# Shaping a nanobody interface against a DUF1330 protein

The target is a DUF1330 domain-containing protein from Pseudomonadota: MNNPALFVAEFEISDAEGMTPYLTQIGATLEPFGGRLVSLDHNVVSLEGDTVKGGMAVIAFDDMEKAQAWYHSAAYQAIIPIRQKAARTRAYIIDGLAQ

The starting binder is a nanobody of 126 residues: EVQLLESGGGEVQPGGSLRLSCAASGFTFSLSILSWYRQAPGKQREWVSTIFPGGWTYYAESVKGRFTISRDNAKNTLYLQMSSLRAEDTAVYYCAAIDLGPFLRPGGRGEGKEYWGQGTLVTVKP

The two are predicted to dock like this:
């Protein structure tokens, strides 16, 4: 059974100019793995628990294997330092419901 | 075809104001990260401001408090309202877009998702 997977990132950009190379390159890293942008939002409404202080991105994949293969791909790994220098990020992948 | 067309440049006295526009077509404007850049004669292009699809904005320190970036998704137009202009703001101003729409299509192209306009000249008199 292939459950969809969601990459979820909470991000607080400290260097918006420095984020630009990451933003221009991430799409090409996602394409071979079928990653699809579900949400990119800075209007996060915090309801309970710790407040999300910045923006949030959600990227969907057909399954967990694809999501993890993308994250560990040479192409994506090469641009992670750009993001980490320009933003504080908390990221994780969650399983979706079975199809 | 993709088009980004800047307008609104011109000559202005120090302390004056201008509003730049960037009319866009041929891509998913509402899902695009939009930016202004500028290039002064003999210098490298520098980042000015960025606005995300949700309306959040970021500014270079040199323009913060004087420039305002905005977008009108209904008109597919990006704006830069410039005020308190200084001689060092003299440059060709470019709009740029990172189209996030390809993430919505299976098998989309992996190249060049960033588009650039041709620029509009702003001259602030000394």
């Amino acid at each position: 059974m292939n459950n969809p997977a969601l990459f979820v990132a909470e991000f607080e950009i400290s260097d918006a100019e420095g984020m630009t190379p990451y933003l221009t390159q991430i799409g090409a890293t996602l394409e071979p793995f079928g990653g699809r942008l579900v949400s990119l939002d800075h209007n996060v409404v915090s309801l309970e628990g710790d407040t999300v202080k910045g923006g949030m991105a959600v990227i969907a994949f057909d399954d967990m294997e694809k999501a993890q293969a993308w994250y560990h791909s040479a192409a994506y790994q090469a641009i992670i330092p750009i993001r980490q220098k320009a933003a504080r990020t908390r990221a994780y992948i969650i399983d979706g419901l079975a199809q | 075809e993709v088009q980004l067309l800047e307008s609104g440049g011109g000559e202005v006295q120090p302390g004056g104001s201008l509003r730049l526009s960037c009319a866009a077509s041929g891509f998913t404007f509402s899902l695009s990260i939009l930016s202004w850049y500028r290039q002064a004669p003999g210098k490298q292009r520098e980042w000015v401001s960025t606005i995300f699809p949700g309306g959040w904005t970021y500014y270079a320190e040199s323009v913060k408090g004087r420039f305002t970036i905005s977008r009108d998704n209904a008109k597919n137009t990006l704006y830069l309202q410039m005020s308190s202009l200084r001689a060092e703001d003299t440059a060709v101003y470019y709009c740029a877009a990172i189209d996030l729409g390809p993430f919505l299509r299976p098998g989309g192209r992996g190249e060049g998702k960033e588009y650039w306009g041709q620029g509009t000249l702003v001259t602030v008199k000394p």

Numbering runs sequentially along each chain, without an antibody scheme. The site combines a helical face of the target, including A16, L23, T24 and G27, with strand residues I13, L37 and L40 and loop residue H42. All three binder loops, CDR1, CDR2 and CDR3, converge on target L23.

All structures and effects described here come from computation, and none from experiment. Each round makes replacements in the template, the best design so far, and is judged against it.

## The central contacts of CDR2 and CDR3

Round 1 checks Y58W in silico, and it looks like a downgrade. Binder Y58 rests against target I13 and A16 and hydrogen-bonds to H42. The variant cannot be placed reliably, but tryptophan's extra bulk and missing hydroxyl are plausible causes.

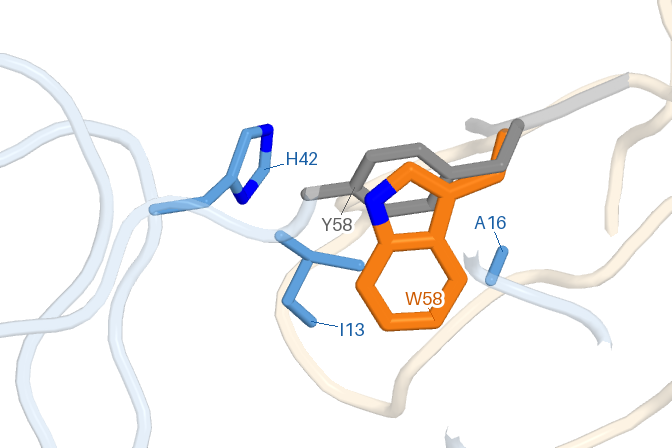
Y58W beside target I13, A16 and H42, with the old side chain gray, the new one orange and target residues blue. Dashes in these pictures mark polar contacts in a single prediction; some don't hold up in repeat predictions, and the text doesn't count them.

Round 2 alters the binder by F103H, and its predicted grip stays as it was. Histidine still meets target G27, while packing against target L37 gives way to a hydrogen bond between backbones. A phenyl ring seems dispensable, although the template keeps F103.

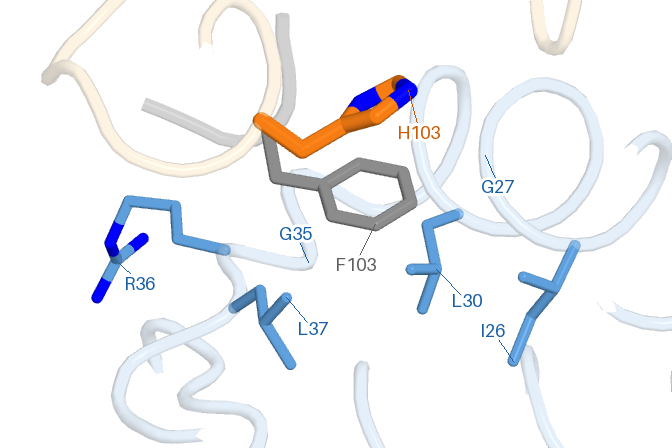
F103H near target G27, R36 and L37.

In round 3, mutant F52R+I98W has greatly diminished predicted binding. Both original side chains lie against target L23, and binder F52 also reaches target L40. No dependable structure emerges. A charge or a large ring may fit this nonpolar patch poorly, but their effects cannot be separated.

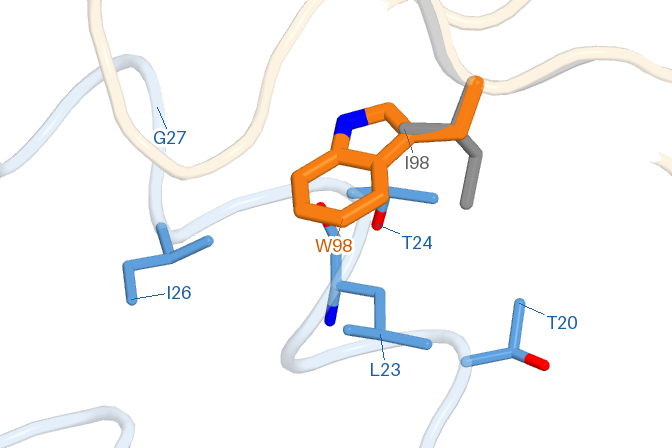
I98W, laid onto the template's pose, near target T20, L23 and T24.

For the F52M+G108R variant of round 4, the modelled interface binds about as well as before. Methionine contacts target L40 and H42, and the arginine grazes target E31, while binder positions 52 and 98 both leave target L23. The exchanges may offset one another, and the template stands.

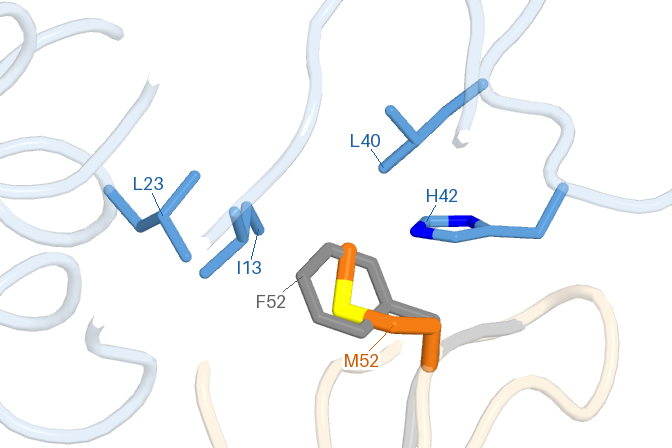
F52M among target I13, L23, L40 and H42.

## Around target H42 and the helical face

Round 5 introduces W56G+G107R, and the computed hold is tighter. Tryptophan leans on target H42, whereas glycine hardly reaches it, and binder G54 gains a backbone hydrogen bond to that histidine's main chain. Position 107 makes no lasting contact in either form. Removing the ring may let the backbones approach, although this round cannot apportion credit. Both replacements enter the template.

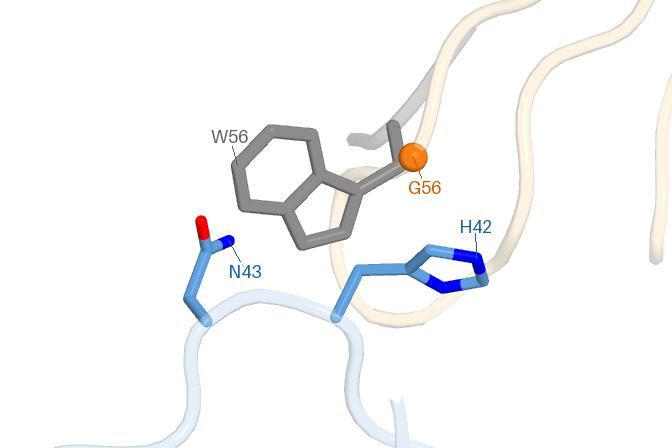
W56G beside target H42 and N43.

In round 6, the F52Q+G110Y variant is predicted to engage the target less strongly than the template does. Binder F52 spans target I13, L23, L40 and H42, but glutamine keeps only H42, adding a hydrogen bond. The tyrosine hydrogen-bonds to the backbone of target L23 and T24 and lies against T24 and G27, while binder E114 leaves T24. The new polar contacts apparently fail to repay the lost nonpolar packing.

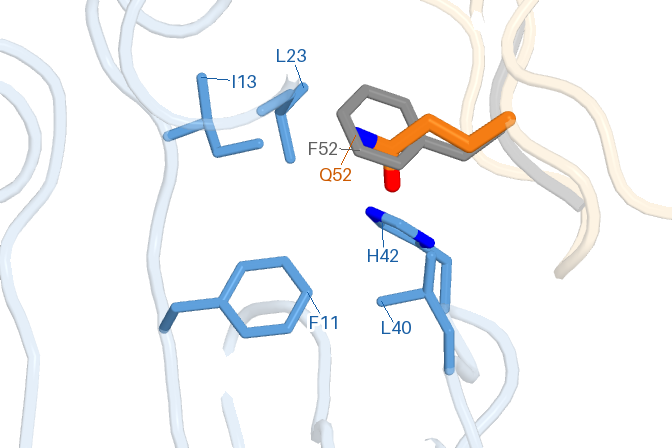
F52Q among target I13, L23, L40 and H42.

Round 7 checks E111P in silico, and it looks like a wash. Glutamate has no stable partner, whereas proline meets target A28. Binder E114 loses target T24, perhaps cancelling the gain, and the replacement is set aside.

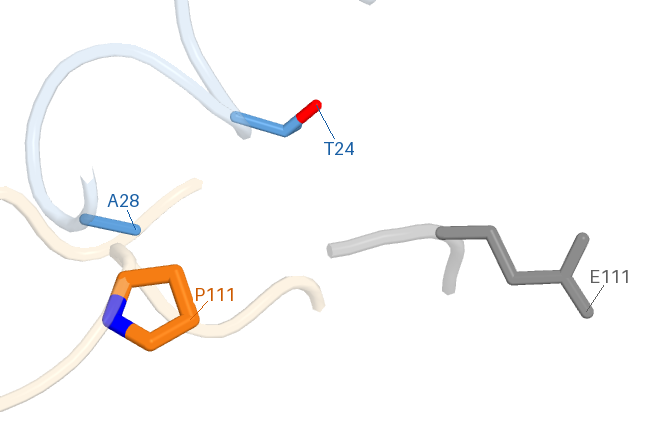
E111P near target T24 and A28, with the old binder laid onto the new pose.

Round 8 alters the binder by G56T, loosening its predicted grip. Threonine contacts target H42, but the backbone bond from binder G54 to H42 disappears. Binder P53 and I98 also lose target L40 and T24, respectively. Together with round 5, this suggests that a side chain at 56 obstructs a more valuable approach between main chains.

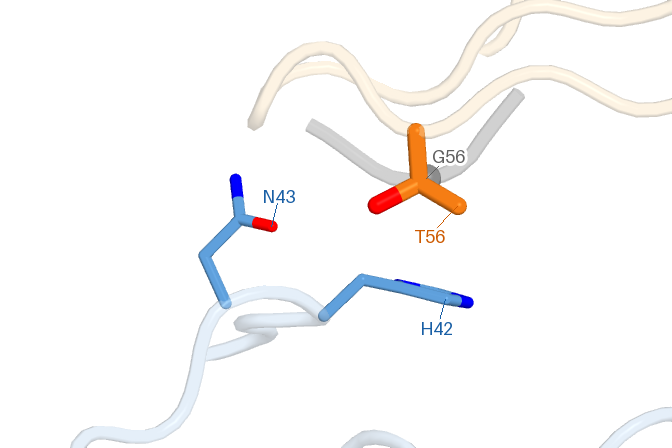
G56T beside target H42 and N43.

## The CDR1 contact and the CDR2 backbone

In round 9, mutant I33V shows enhanced predicted binding and becomes the template. Valine, one carbon smaller, preserves the contact with target L23, while binder E114 loses target T24. These contacts do not explain the gain.

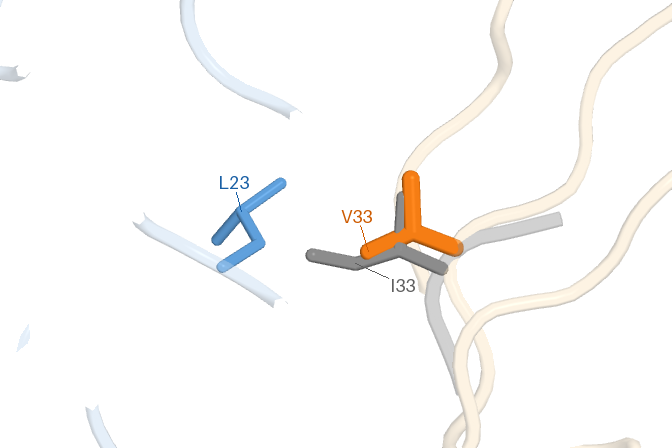
I33V next to target L23.

For the G54V variant of round 10, the modelled interface binds much as before. Valine keeps the backbone bond to target H42, which needs no particular side chain. It trades a hydrogen bond to target N43 for packing against D41 and N43, and binder F52 picks up target L40. The template retains glycine.

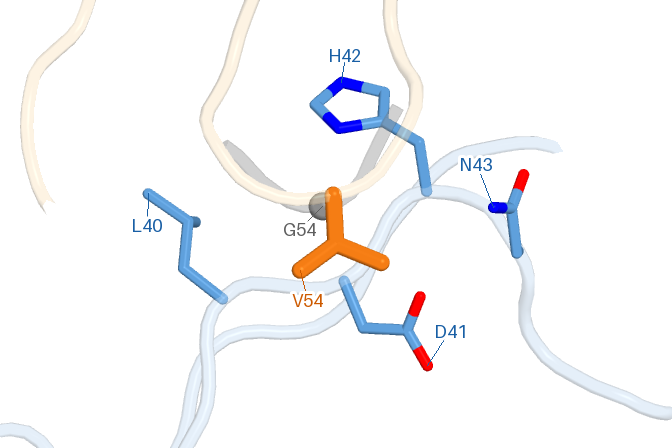
G54V alongside target L40, D41, H42 and N43.

## Between the target helix and the L37 strand

Round 11 introduces L104A+R105P, and the computed hold is neither tighter nor looser. Alanine gives up leucine's contact with target L37. Position 105 only brushes target R36 either way, and binder P106 loses its packing there. These contacts seem to contribute little, and neither replacement is kept.

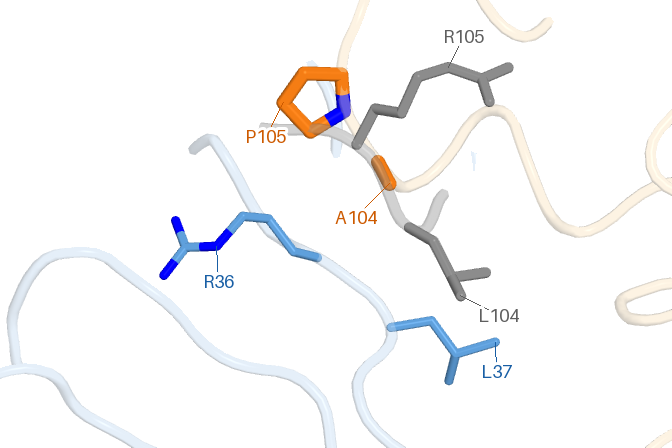
L104A+R105P beside target R36 and L37.

In round 12, the F52W+G112S variant is expected to engage the target less strongly than the template does. The binder sits differently: tryptophan meets target I26, G27, L30 and L37 instead of phenylalanine's I13, L23 and H42. Serine loses glycine's faint touch on target T24. The larger ring may not fit the original site, though it is not tested alone.

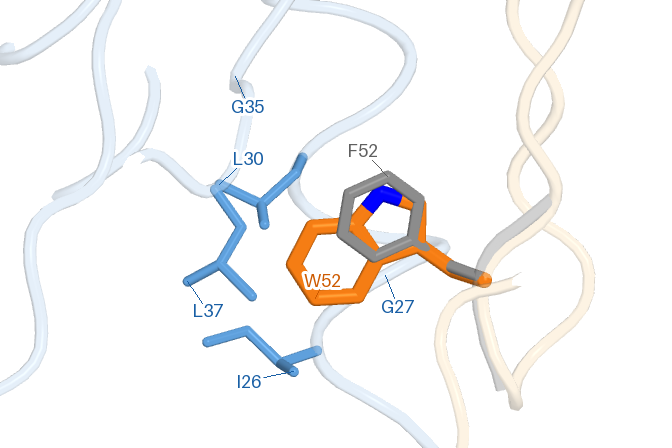
F52W near target I26, G27, L30 and L37, with the old binder laid onto the new pose.

Round 13 checks F103L+R107G in silico, and it looks like an upgrade. Leucine keeps the backbone bond to target L37 but vacates target G27. Position 107, previously without a steady partner, now skims target E31, G34 and G35. Meanwhile binder R109 settles against target G27, A28 and E31. A smaller side chain, a more flexible loop or both may let it in. The pair is carried forward.

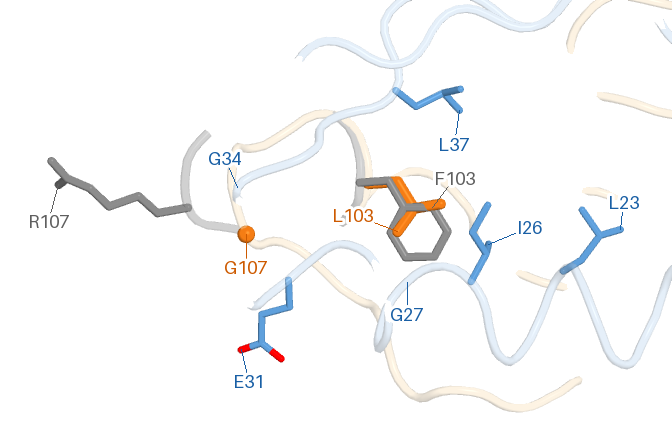
F103L+R107G near target G27, E31, G34 and L37.

## Across the CDR2 and CDR3 footprint

Round 14 alters the binder by Y58G+I98L, and its predicted grip is greatly loosened. Glycine removes the side chain that covers target I13, A16 and H42 and hydrogen-bonds to H42. Leucine shifts the branch point of a side chain fitted against target T20, L23 and T24. Either could matter, and the variant has no reliable placement to inspect.

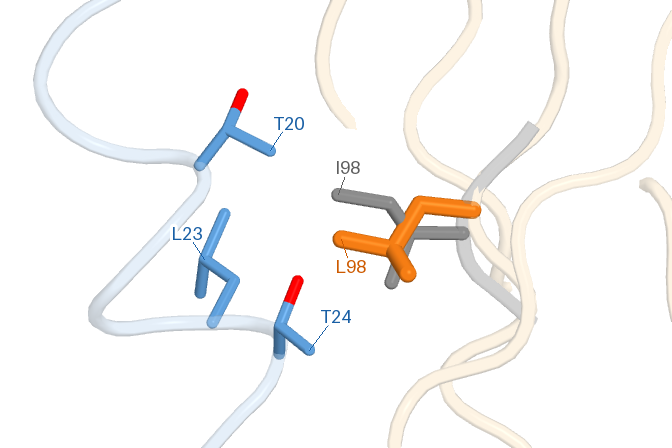
I98L near target T20, L23 and T24.

In round 15, mutant L103F+R105G has sharply diminished predicted binding. Phenylalanine keeps the backbone bond and adds packing on target G27 and L37, and binder L100 also gains L37. Position 105 still grazes target R36 but leaves G35. However, binder R109 loses target G27 and A28, and binder I98 loses target T20. The ring may compete with R109 for space, although glycine could also unsettle the loop.

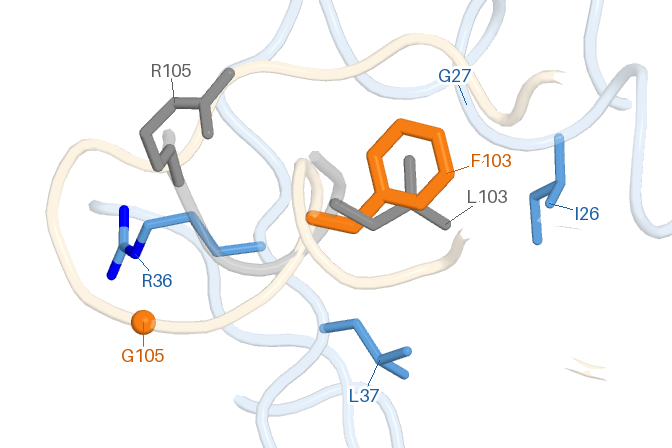
L103F+R105G near target I26, G27, R36 and L37.

For the F52Q+I98L variant of round 16, the modelled interface binds far worse. Glutamine keeps target H42 but loses I13 and L23, while leucine keeps target L23 but loses T20 and T24. Binder V33 leaves target L23, and target H42 loses both its bond to binder G54 and its packing with binder Y58. New contacts, from binder L103 to target L37 and between the backbones of binder G112 and target T24, apparently cannot compensate for the disturbed center.

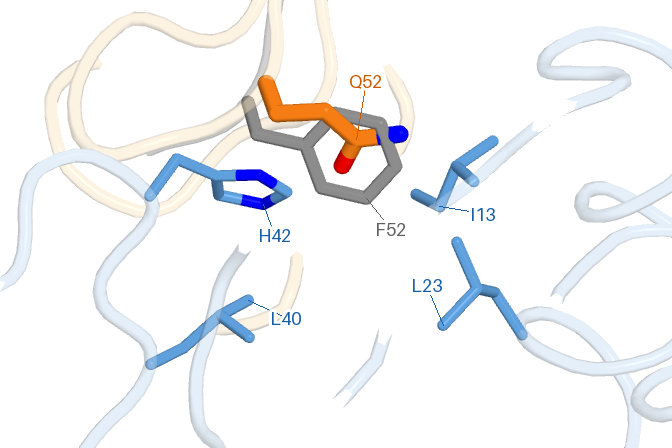
F52Q among target I13, L23, L40 and H42.

## The whole interface

The best design is the template from round 13. It differs from the start by I33V+W56G+F103L, since position 107 returns to glycine, and is predicted to bind far better.

Its sequence is: EVQLLESGGGEVQPGGSLRLSCAASGFTFSLSVLSWYRQAPGKQREWVSTIFPGGGTYYAESVKGRFTISRDNAKNTLYLQMSSLRAEDTAVYYCAAIDLGPLLRPGGRGEGKEYWGQGTLVTVKP

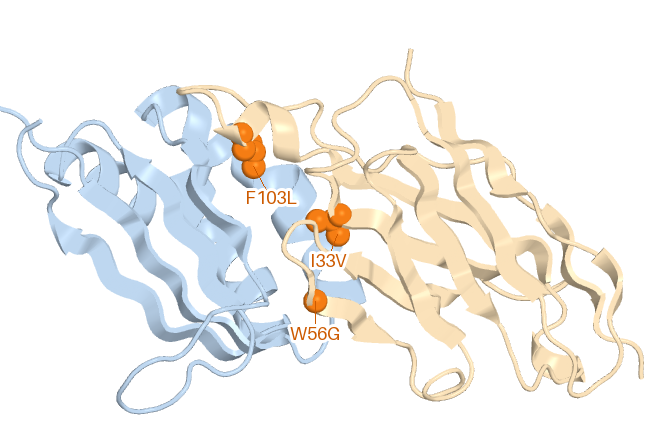
The final complex, with the target pale blue, the binder pale orange and the side chains that differ from the start as orange spheres.

The predictions favor a closely fitted nonpolar center around target L23: a small branched V33, an aromatic F52 and an isoleucine at binder position 98. Beside it, binder Y58 supplies a ring and a hydrogen bond to target H42, while the untested framework W47 covers target A16 and E17.

At the edges, they favor room for backbone hydrogen bonds and for neighboring side chains. Glycine at 56 accompanies the bond from binder G54 to target H42. Leucine at 103, with glycine at 107, preserves the bond to target L37 and appears to let binder R109 form a salt bridge with target E31. Binder positions 54, 104 and 111 tolerate the replacements tried.

The predictions disfavor tryptophan at 58 and added bulk at 56. On the evidence of paired replacements, they also argue against polar, charged or larger residues at 52, reshaping 98, stripping the ring from 58, and combining phenylalanine at 103 with glycine at 105.